# Designing a minibinder for diaminopimelate epimerase

The target is bacterial diaminopimelate epimerase.

Target sequence: MDTLRLPLSGNPTATGMGNPHCTFFVENADHVDLERIAPKFENHNLFPERTNVQFAHIAAKNHLRMRVWERGVGVTLASGSSSCAAAVAAARLELTDRKVKIDLDGGTIYVDWRKDGVWMSGDTMHVYTGNLVPQFLKSLG

Starting binder: SVTIPVIVNPAANEGESTVTVRDEDGKILIEVRADPPLKLSKLSKDLKDSIVDVKVKITVRKRLKDGSFRTVELIHEFSVPARYLFPALR

Here is the predicted structure of the unmutated complex.
């Protein structure tokens, strides 16, 4: 996975997580007007496939507050890949350790950048349970 | 029958579940995976009232008599206010 400081206003860091991410570390992410600022970075020429854009600030030791602009979507409440990208970027910039807590608009995610990969965890919700009936399973051969 | 829970991790925008049925030798007979990615479809100033779409992809892999696998995908979509999926927003 590659991380690169970009020569753009705000000194963002590009990070790949299978998809592109452009992460800004700012004084206060809650003060960022995402709809005004993020589109020009999502669609910037440096990202030929466009990019996810996120703004984070250090809320405490190993604790980021982050807001996310998702490529092709706009403002979103949460993102696992954006959280992993921000955690890697923060660790490489020596702003945090490799284990970070990230507060998003929709909730909190914990990221652990280990030797074997980037791991994340958070609360879950069991929404419903489905049952694949024997007749359907038999029809598959 | 095979029962598959649909579980989301709202902060990660995902929540994979897998159920595996095996024969007496431990080989896979059926594997069912549920992928319920979330997408914000309508943003509200009061975030708990935002609308979230959940597109659940159920992938069923079944071992056939010749040892090969048949795969089928079932897709189910629904929409709910964010407060029902994001406990922190209640």
């Amino acid at each position: 996975m590659d991380t690169l400081r970009l020569p753009l206003s705000g000194n963002p860091t590009a990070t790949g997580m299978g998809n592109p991410h452009c992460t800004f570390f700012v004084e206060n992410a809650d003060h960022v007007d995402l709809e005004r600022i993020a589109p020009k970075f999502e669609n910037h020429n440096l990202f030929p496939e466009r990019t996810n854009v996120q703004f984070a600030h250090i809320a405490a030791k190993n604790h980021l507050r982050m807001r996310v602009w998702e490529r092709g979507v706009g403002v979103t409440l949460a993102s696992g890949s954006s959280s992993c990208a921000a955690a890697v970027a923060a660790a490489r910039l020596e702003l945090t350790d490799r284990k970070v807590k990230i507060d998003l608009d929709g909730g909190t995610i914990y990221v652990d950048w280990r030797k074997d990969g980037v791991w994340m965890s958070g609360d879950t919700m069991h929404v419903y349970t489905g049952n694949l009936v024997p007749q359907f399973l038999k029809s598959l051969g | 029958s095979v029962t598959i829970p649909v579980i989301v991790n709202p902060a990660a925008n995902e929540g994979e579940s897998t159920v595996t049925v095996r024969d007496e030798d431990g080989k896979i007979l059926i594997e069912v995976r549920a992928d319920p990615p979330l997408k914000l479809s309508k943003l509200s100033k009061d975030l708990k009232d935002s609308i979230v779409d959940v597109k659940v992809k159920i992938t069923v892999r079944k071992r056939l008599k010749d040892g090969s696998f048949r795969t089928v995908e079932l897709i189910h979509e629904f929409s709910v206010p964010a407060r029902y999926l994001f406990p922190a927003l209640r």

All structures and effects on binding here are computed predictions, presumably plausible but not measured.

## The first strand and the loops

Problem: Binder Ile7, in the first strand, rests against target Thr124 and His126. What does I7S do?

Solution: Computed binding goes down sharply, and the starting design remains the parent, the best design so far. Ser7 only grazes target residues 124–127, and nearby binder residues lose packing. Isoleucine's bulk probably helps seat the strand.

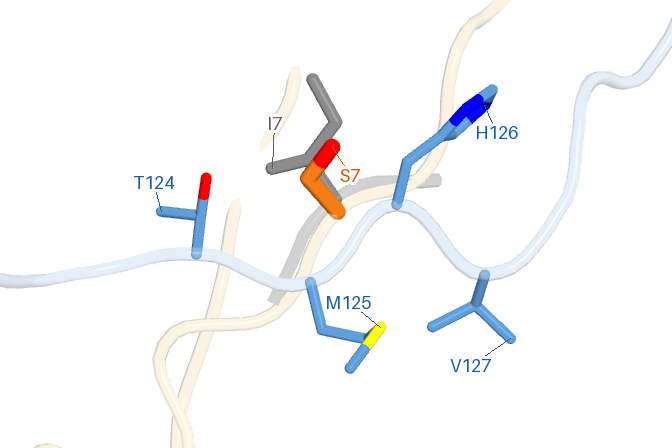
I7S beside target Thr124 to Val127, with the old side chain gray, the new one orange and target residues blue. Only one of the repeated predictions is pictured each time, with dashes for its possible hydrogen bonds; the text follows the consensus of the predictions, so the two can differ.

Problem: Binder Leu89, in the C-terminal loop, lies against target Gly106. How does L89R fare?

Solution: It underperforms in silico and is dropped. Arg89 hydrogen-bonds to the target's Leu104 backbone and contacts Asp105, but approaches target Arg65. Repulsion may outweigh the new bond.

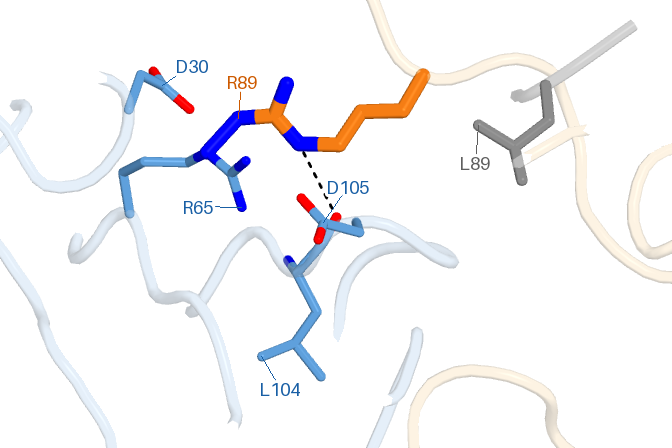
L89R near target Asp30, Arg65, Leu104 and Asp105, with the old binder overlaid on the new pose.

Problem: In the binder's loops, Ile28 has no stable target contact, Tyr84 brushes target Met125, and Phe86 covers target Leu77, Ala78 and Gly106. What follows from I28P/Y84F/F86M?

Solution: This candidate is a better predicted binder and becomes the parent. Pro28 and Phe84 add no contacts, Met86 keeps target Leu77 and Gly106, and binder Ala11 gains target Gly107 and Thr108. Flexible methionine may fit more easily, but this candidate cannot separate the changes.

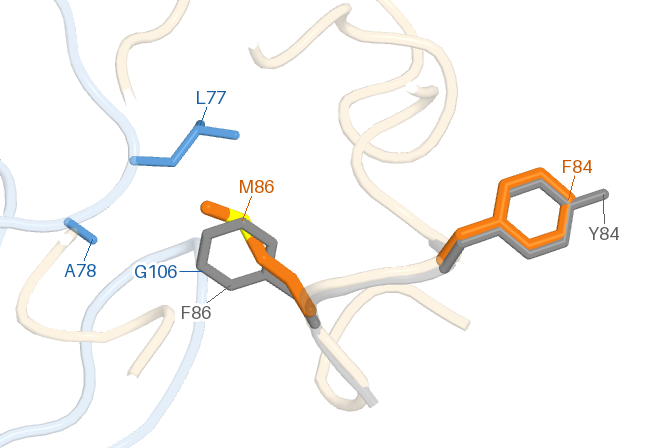
F86M and Y84F, with target Leu77, Ala78 and Gly106.

Problem: Binder loop residue Ala12 shares a backbone hydrogen bond with target Gly80 and touches target Met120. What is the effect of A12K?

Solution: The predicted effect is strongly negative, so alanine stays. Lys12 still meets Met120, but the Gly80 bond passes to binder Ala11, which loses target Gly107 and Thr108. The long side chain seems to displace the loop.

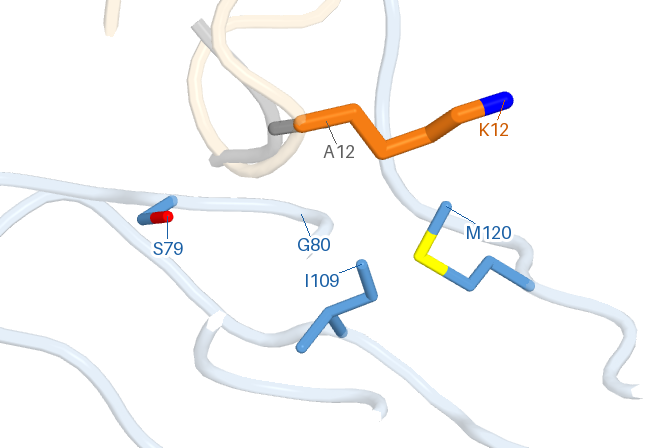
A12K among target Ser79, Gly80, Ile109 and Met120.

Problem: Binder Arg22, in the second strand, has no lasting target contact, while loop residue Leu85 skims target Met125 and Val127. How does R22K/L85I compare?

Solution: It outperforms the parent in silico and replaces it. Lys22 remains uninvolved and Ile85 only skims Met125, so the contacts do not explain the gain.

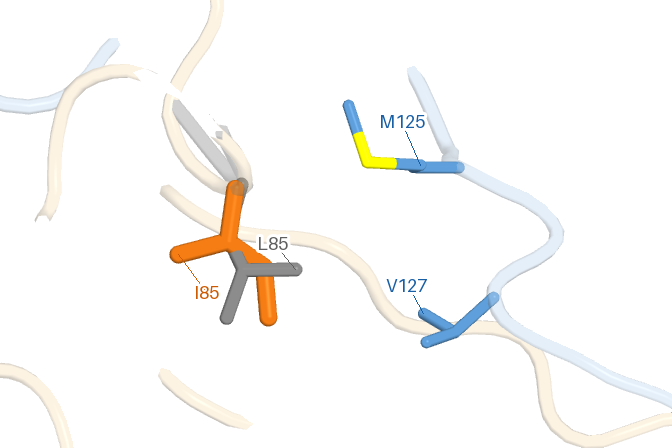
L85I beside target Met125 and Val127.

## Around target residues 76–80

Problem: Binder loop residue Asn13 leans on target Ala78 and hydrogen-bonds to its backbone. What happens with N13G?

Solution: Computed binding goes up, and the change is carried forward. Gly13 hardly reaches Ala78, and binder Leu89 loses target Gly106, though it lies against target Asp105. Glycine may permit a backbone shape worth more than the lost bond.

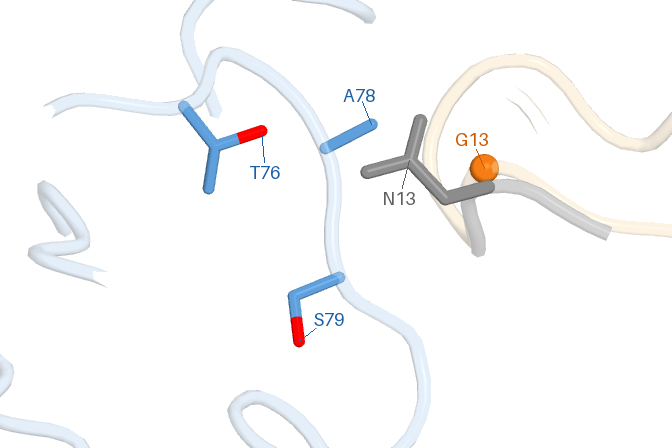
N13G near target Thr76, Ala78 and Ser79.

Problem: Binder Leu40, in the fourth strand, contacts target Leu77, and binder Leu89 contacts target Asp105. What does L40F/L89F bring?

Solution: The pair is computed to be unfavorable and is discarded. Phe40 spreads over target residues 76–78, but Phe89 makes only glancing contact and binder Met86 loses Leu77. The rings may crowd this patch.

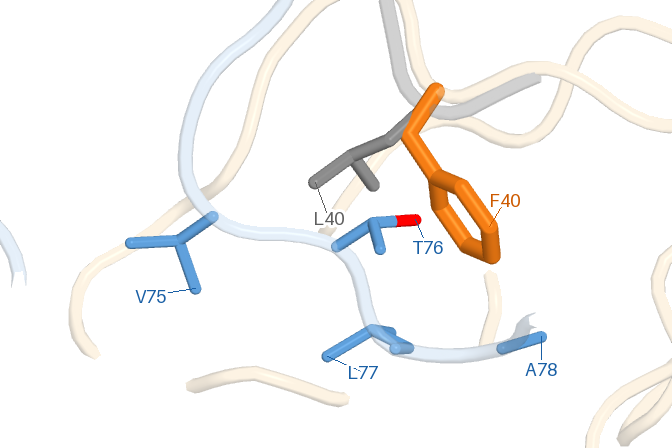
L40F against target Val75, Thr76, Leu77 and Ala78.

Problem: Binder loop residue Glu14 grazes target Gly80 and Met120, while Leu29, in the third strand, has no consistent partner. Does E14S/L29E matter?

Solution: Computed binding is about level, and the parent stays. Neither new residue holds a target contact, suggesting that both positions are peripheral.

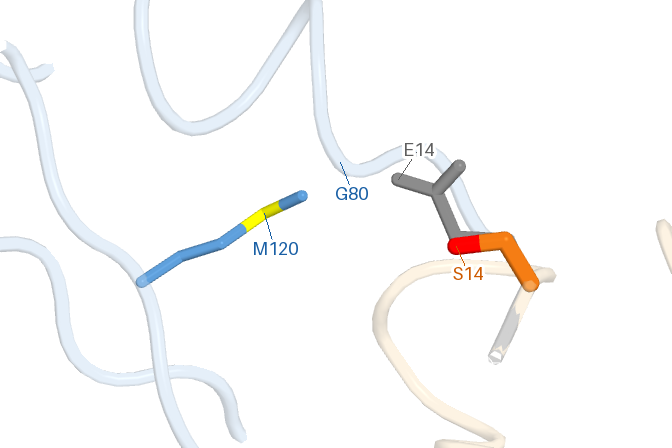
E14S, from E14S/L29E, with target Gly80 and Met120.

Problem: What does E14S do alone, given the same light contact of binder Glu14 with target Gly80 and Met120?

Solution: The predicted effect is again neutral, and Glu14 is retained. Ser14 gives up those contacts, which apparently contribute little.

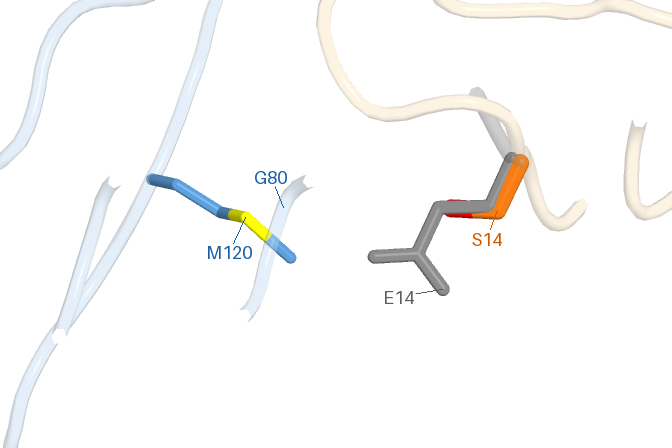
E14S alone, with target Gly80 and Met120.

Problem: Binder Met86 sits on target Leu77 and Gly106. What comes of restoring the original residue with M86F?

Solution: The result is a poorer predicted binder, so methionine stays, now supported by an isolated comparison. Phe86 adds target Ala78, but binder Leu89 loses target Asp105. A rigid ring may accommodate its neighbors less well than a flexible chain.

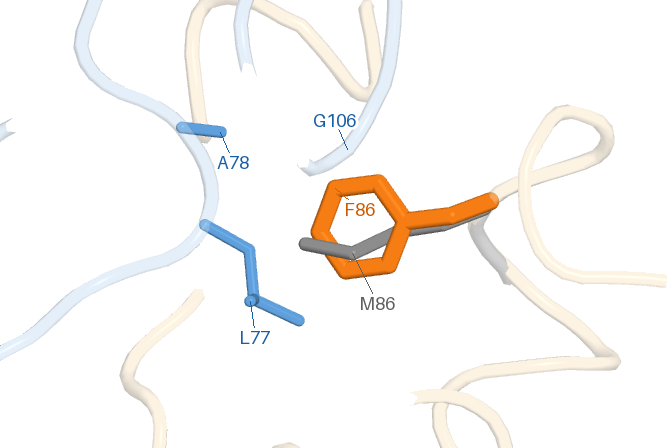
M86F beside target Leu77, Ala78 and Gly106.

Problem: Binder loop residue Asn9 brushes target residues 121–124, Val56 in the fifth strand brushes target Tyr128, and Met86 meets target Leu77 and Gly106. How does N9H/V56I/M86N perform?

Solution: It underperforms badly in silico and is rejected. His9 settles on target Thr124 and Ile56 on Tyr128, but binder His76 loses its hydrogen bond to Tyr128. Asn86 trades its packing for a hydrogen bond to the Gly106 backbone. Lost nonpolar cover is a plausible cause, though not an isolated one.

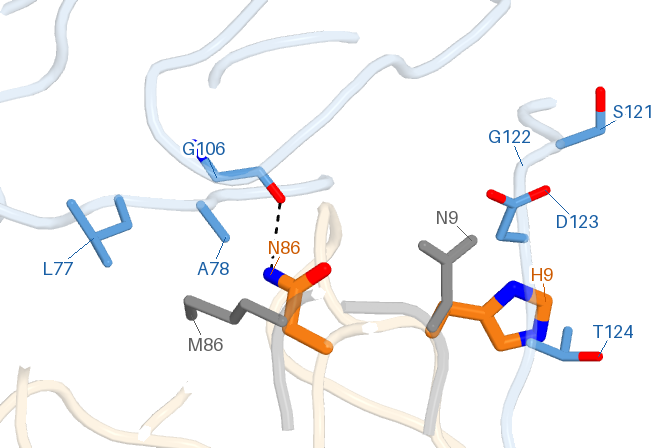
N9H and M86N, with target Leu77, Ala78, Gly106 and Ser121 to Thr124.

## The sixth strand and the C-terminal loop

Problem: In the binder's sixth strand, Arg70 hydrogen-bonds to the backbone of target Leu140 and Leu74 contacts target Phe136. Binder Leu89 adjoins target Asp105. What does R70A/L74K/L89K do?

Solution: Computed binding falls steeply, and the parent stands. No reliable pose emerges from which to read contacts. Removing a hydrogen bond while charging two nonpolar positions could be responsible.

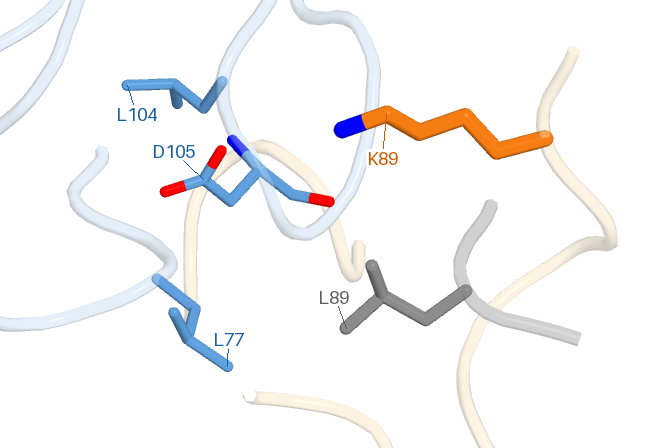
L89K overlaid on the parent's pose, near target Leu77, Leu104 and Asp105.

Problem: Binder Leu74 rests on target Phe136, while binder loop residues Ala88 and Arg90 graze target residues 105–107 and Met125, respectively. What about L74Q/A88I/R90P?

Solution: The predicted effect is negative, and nothing is kept. Ile88 meets target Gly106, Pro90 has no stable partner, and Gln74 only skims target Leu132 and Phe136. Binder His76 also loses target Tyr128. Looser packing along the sixth strand may be the cost.

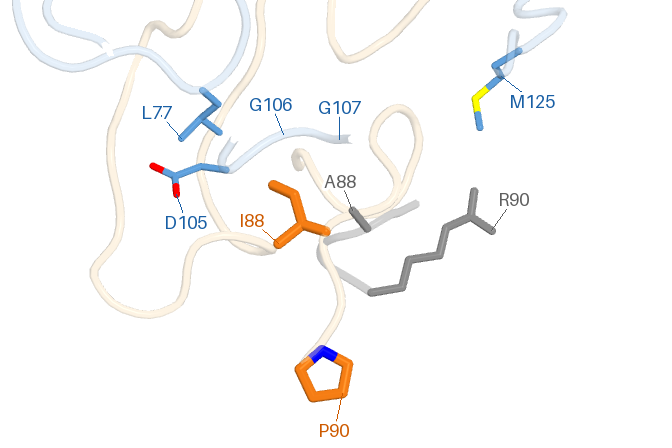
A88I and R90P, with target Leu77, Asp105 to Gly107 and Met125.

Problem: Binder Leu89 lies against target Asp105. What is the outcome of L89E?

Solution: This candidate is a far poorer predicted binder and is set aside. Its pose is too uncertain to interpret, but glutamate could repel Asp105. Since arginine also fares poorly, the site seems to prefer an uncharged side chain.

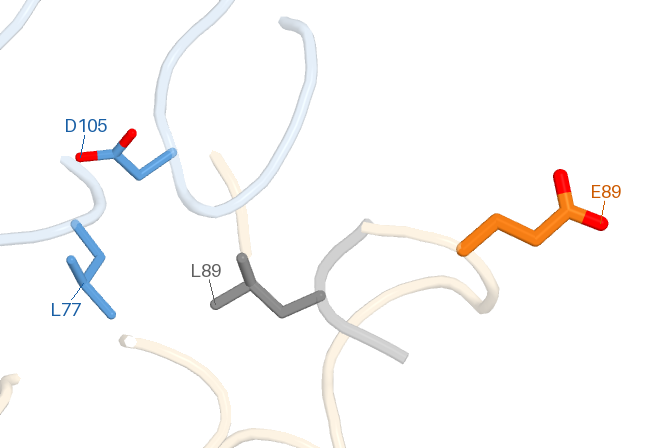
L89E overlaid on the parent's pose, near target Leu77 and Asp105.

Problem: Binder Asn9 and Ala88 lightly touch target residues 121–124 and 105–107, respectively. How does N9H/A88L compare?

Solution: It roughly ties in silico and is not adopted. His9 engages target Thr124, and Leu88 reaches target Asp103, Gly106 and Gly107. Binder Ala12 and Pro87 lose target Met120 and Met125, respectively, so gains and losses may cancel.

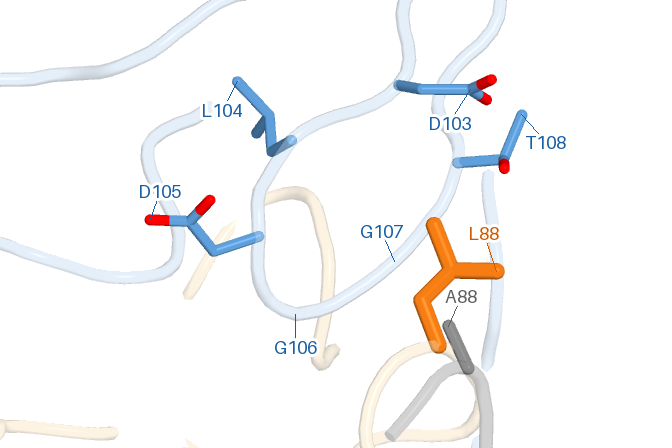
A88L beside target Asp103 to Thr108.

## The strands facing the target's C-terminal region

Problem: Binder Ile4, in the first strand, lies over target Gly130 and shares a backbone hydrogen bond with it. What does I4S change?

Solution: Computed binding hardly moves, and the parent is retained. Ser4 loses the packing, as does binder Ser1 on target Pro134, but the backbone bond survives. That bond probably matters more here than the side chain.

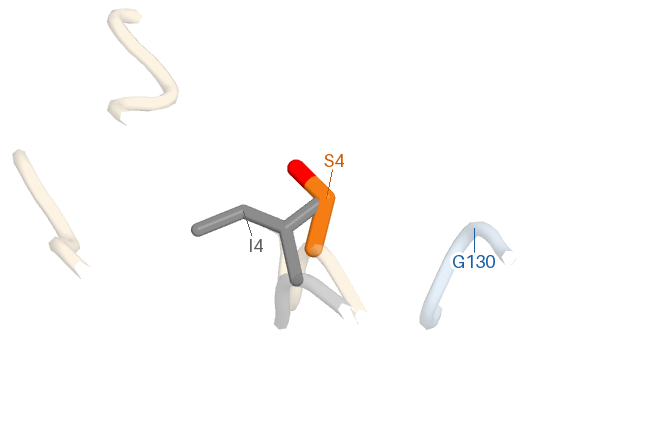
I4S opposite target Gly130.

Problem: Binder Val8, in the first strand, pairs with the backbone of target Met125 and contacts target Val127. Binder loop residue Leu43 touches target Val75, and binder Leu74 touches target Phe136. How does V8L/L43E/L74F fare?

Solution: It is computed to be highly unfavorable and is dropped. Leu8 keeps its contacts and Phe74 adds target Leu132, but Glu43 leaves Val75 and sits near target Glu35. Repulsion is a likely contributor, although the two larger side chains may also play a part.

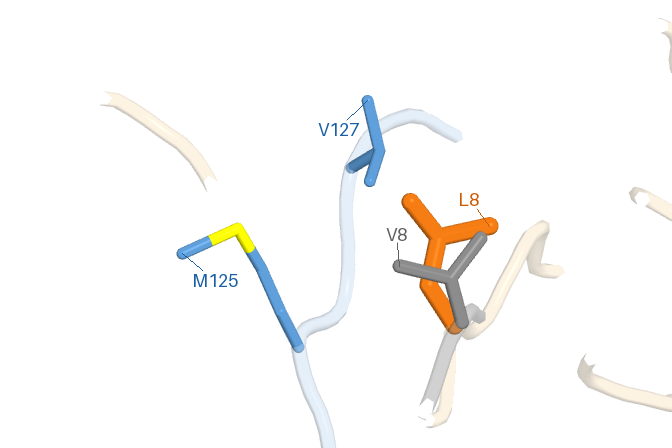
V8L beside target Met125 and Val127.

Problem: Binder Val32, in the third strand, contacts target Leu132, Lys39 in the fourth has no regular partner, and Arg90 brushes target Met125. What results from V32I/K39S/R90Q?

Solution: Predicted binding is essentially unchanged, so the parent stays. Ile32 keeps Leu132 while binder Val60 loses it, and neither Ser39 nor Gln90 engages the target. The patch appears to tolerate a slightly larger aliphatic residue.

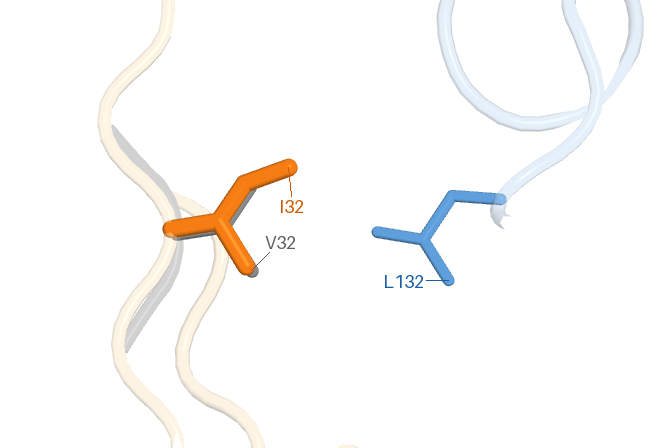
V32I against target Leu132.

## The whole interface

The best design carries I28P/Y84F/F86M, R22K/L85I and N13G. It is a far better predicted binder than the start, with a confidently modelled interface.

Final binder: SVTIPVIVNPAAGEGESTVTVKDEDGKPLIEVRADPPLKLSKLSKDLKDSIVDVKVKITVRKRLKDGSFRTVELIHEFSVPARFIMPALR

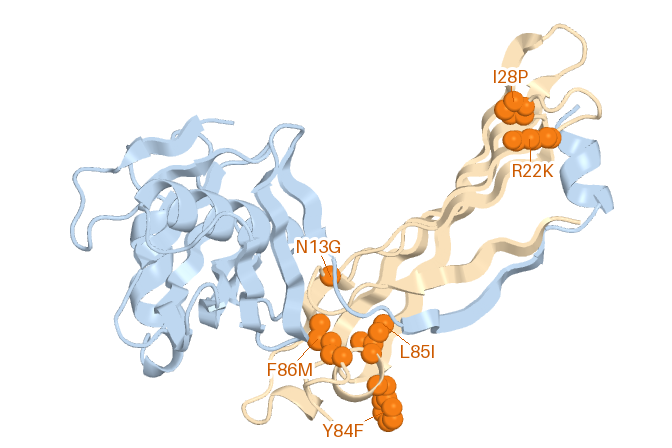
The final complex, with the target pale blue, the binder pale orange and side chains that differ from the start as orange spheres.

The predictions favor a first strand that pairs with target residues 125–132 through the backbones of binder positions 2, 4, 6 and 8, with a substantial side chain such as isoleucine at 7. In the following loop, they favor small residues, Ala12 and Gly13.

Nonpolar packing carries much of the remaining modelled interface. Binder Leu40, Leu43, Leu47 and flexible Met86 cover the patch around target Val75 and Leu77, while binder Val32, Leu74, His76 and Phe78 cover target Tyr128, Leu132 and Phe136. Several of these positions are untested or changed only in combination, so their preferences are less certain.

The predictions favor keeping leucine at binder position 89 and avoiding either charge there, lysine at 12 and phenylalanine at 86. More tentatively, they disfavor polar or charged replacements at 43, 74 and 86. Binder positions 4, 14, 29 and 39 appear more forgiving.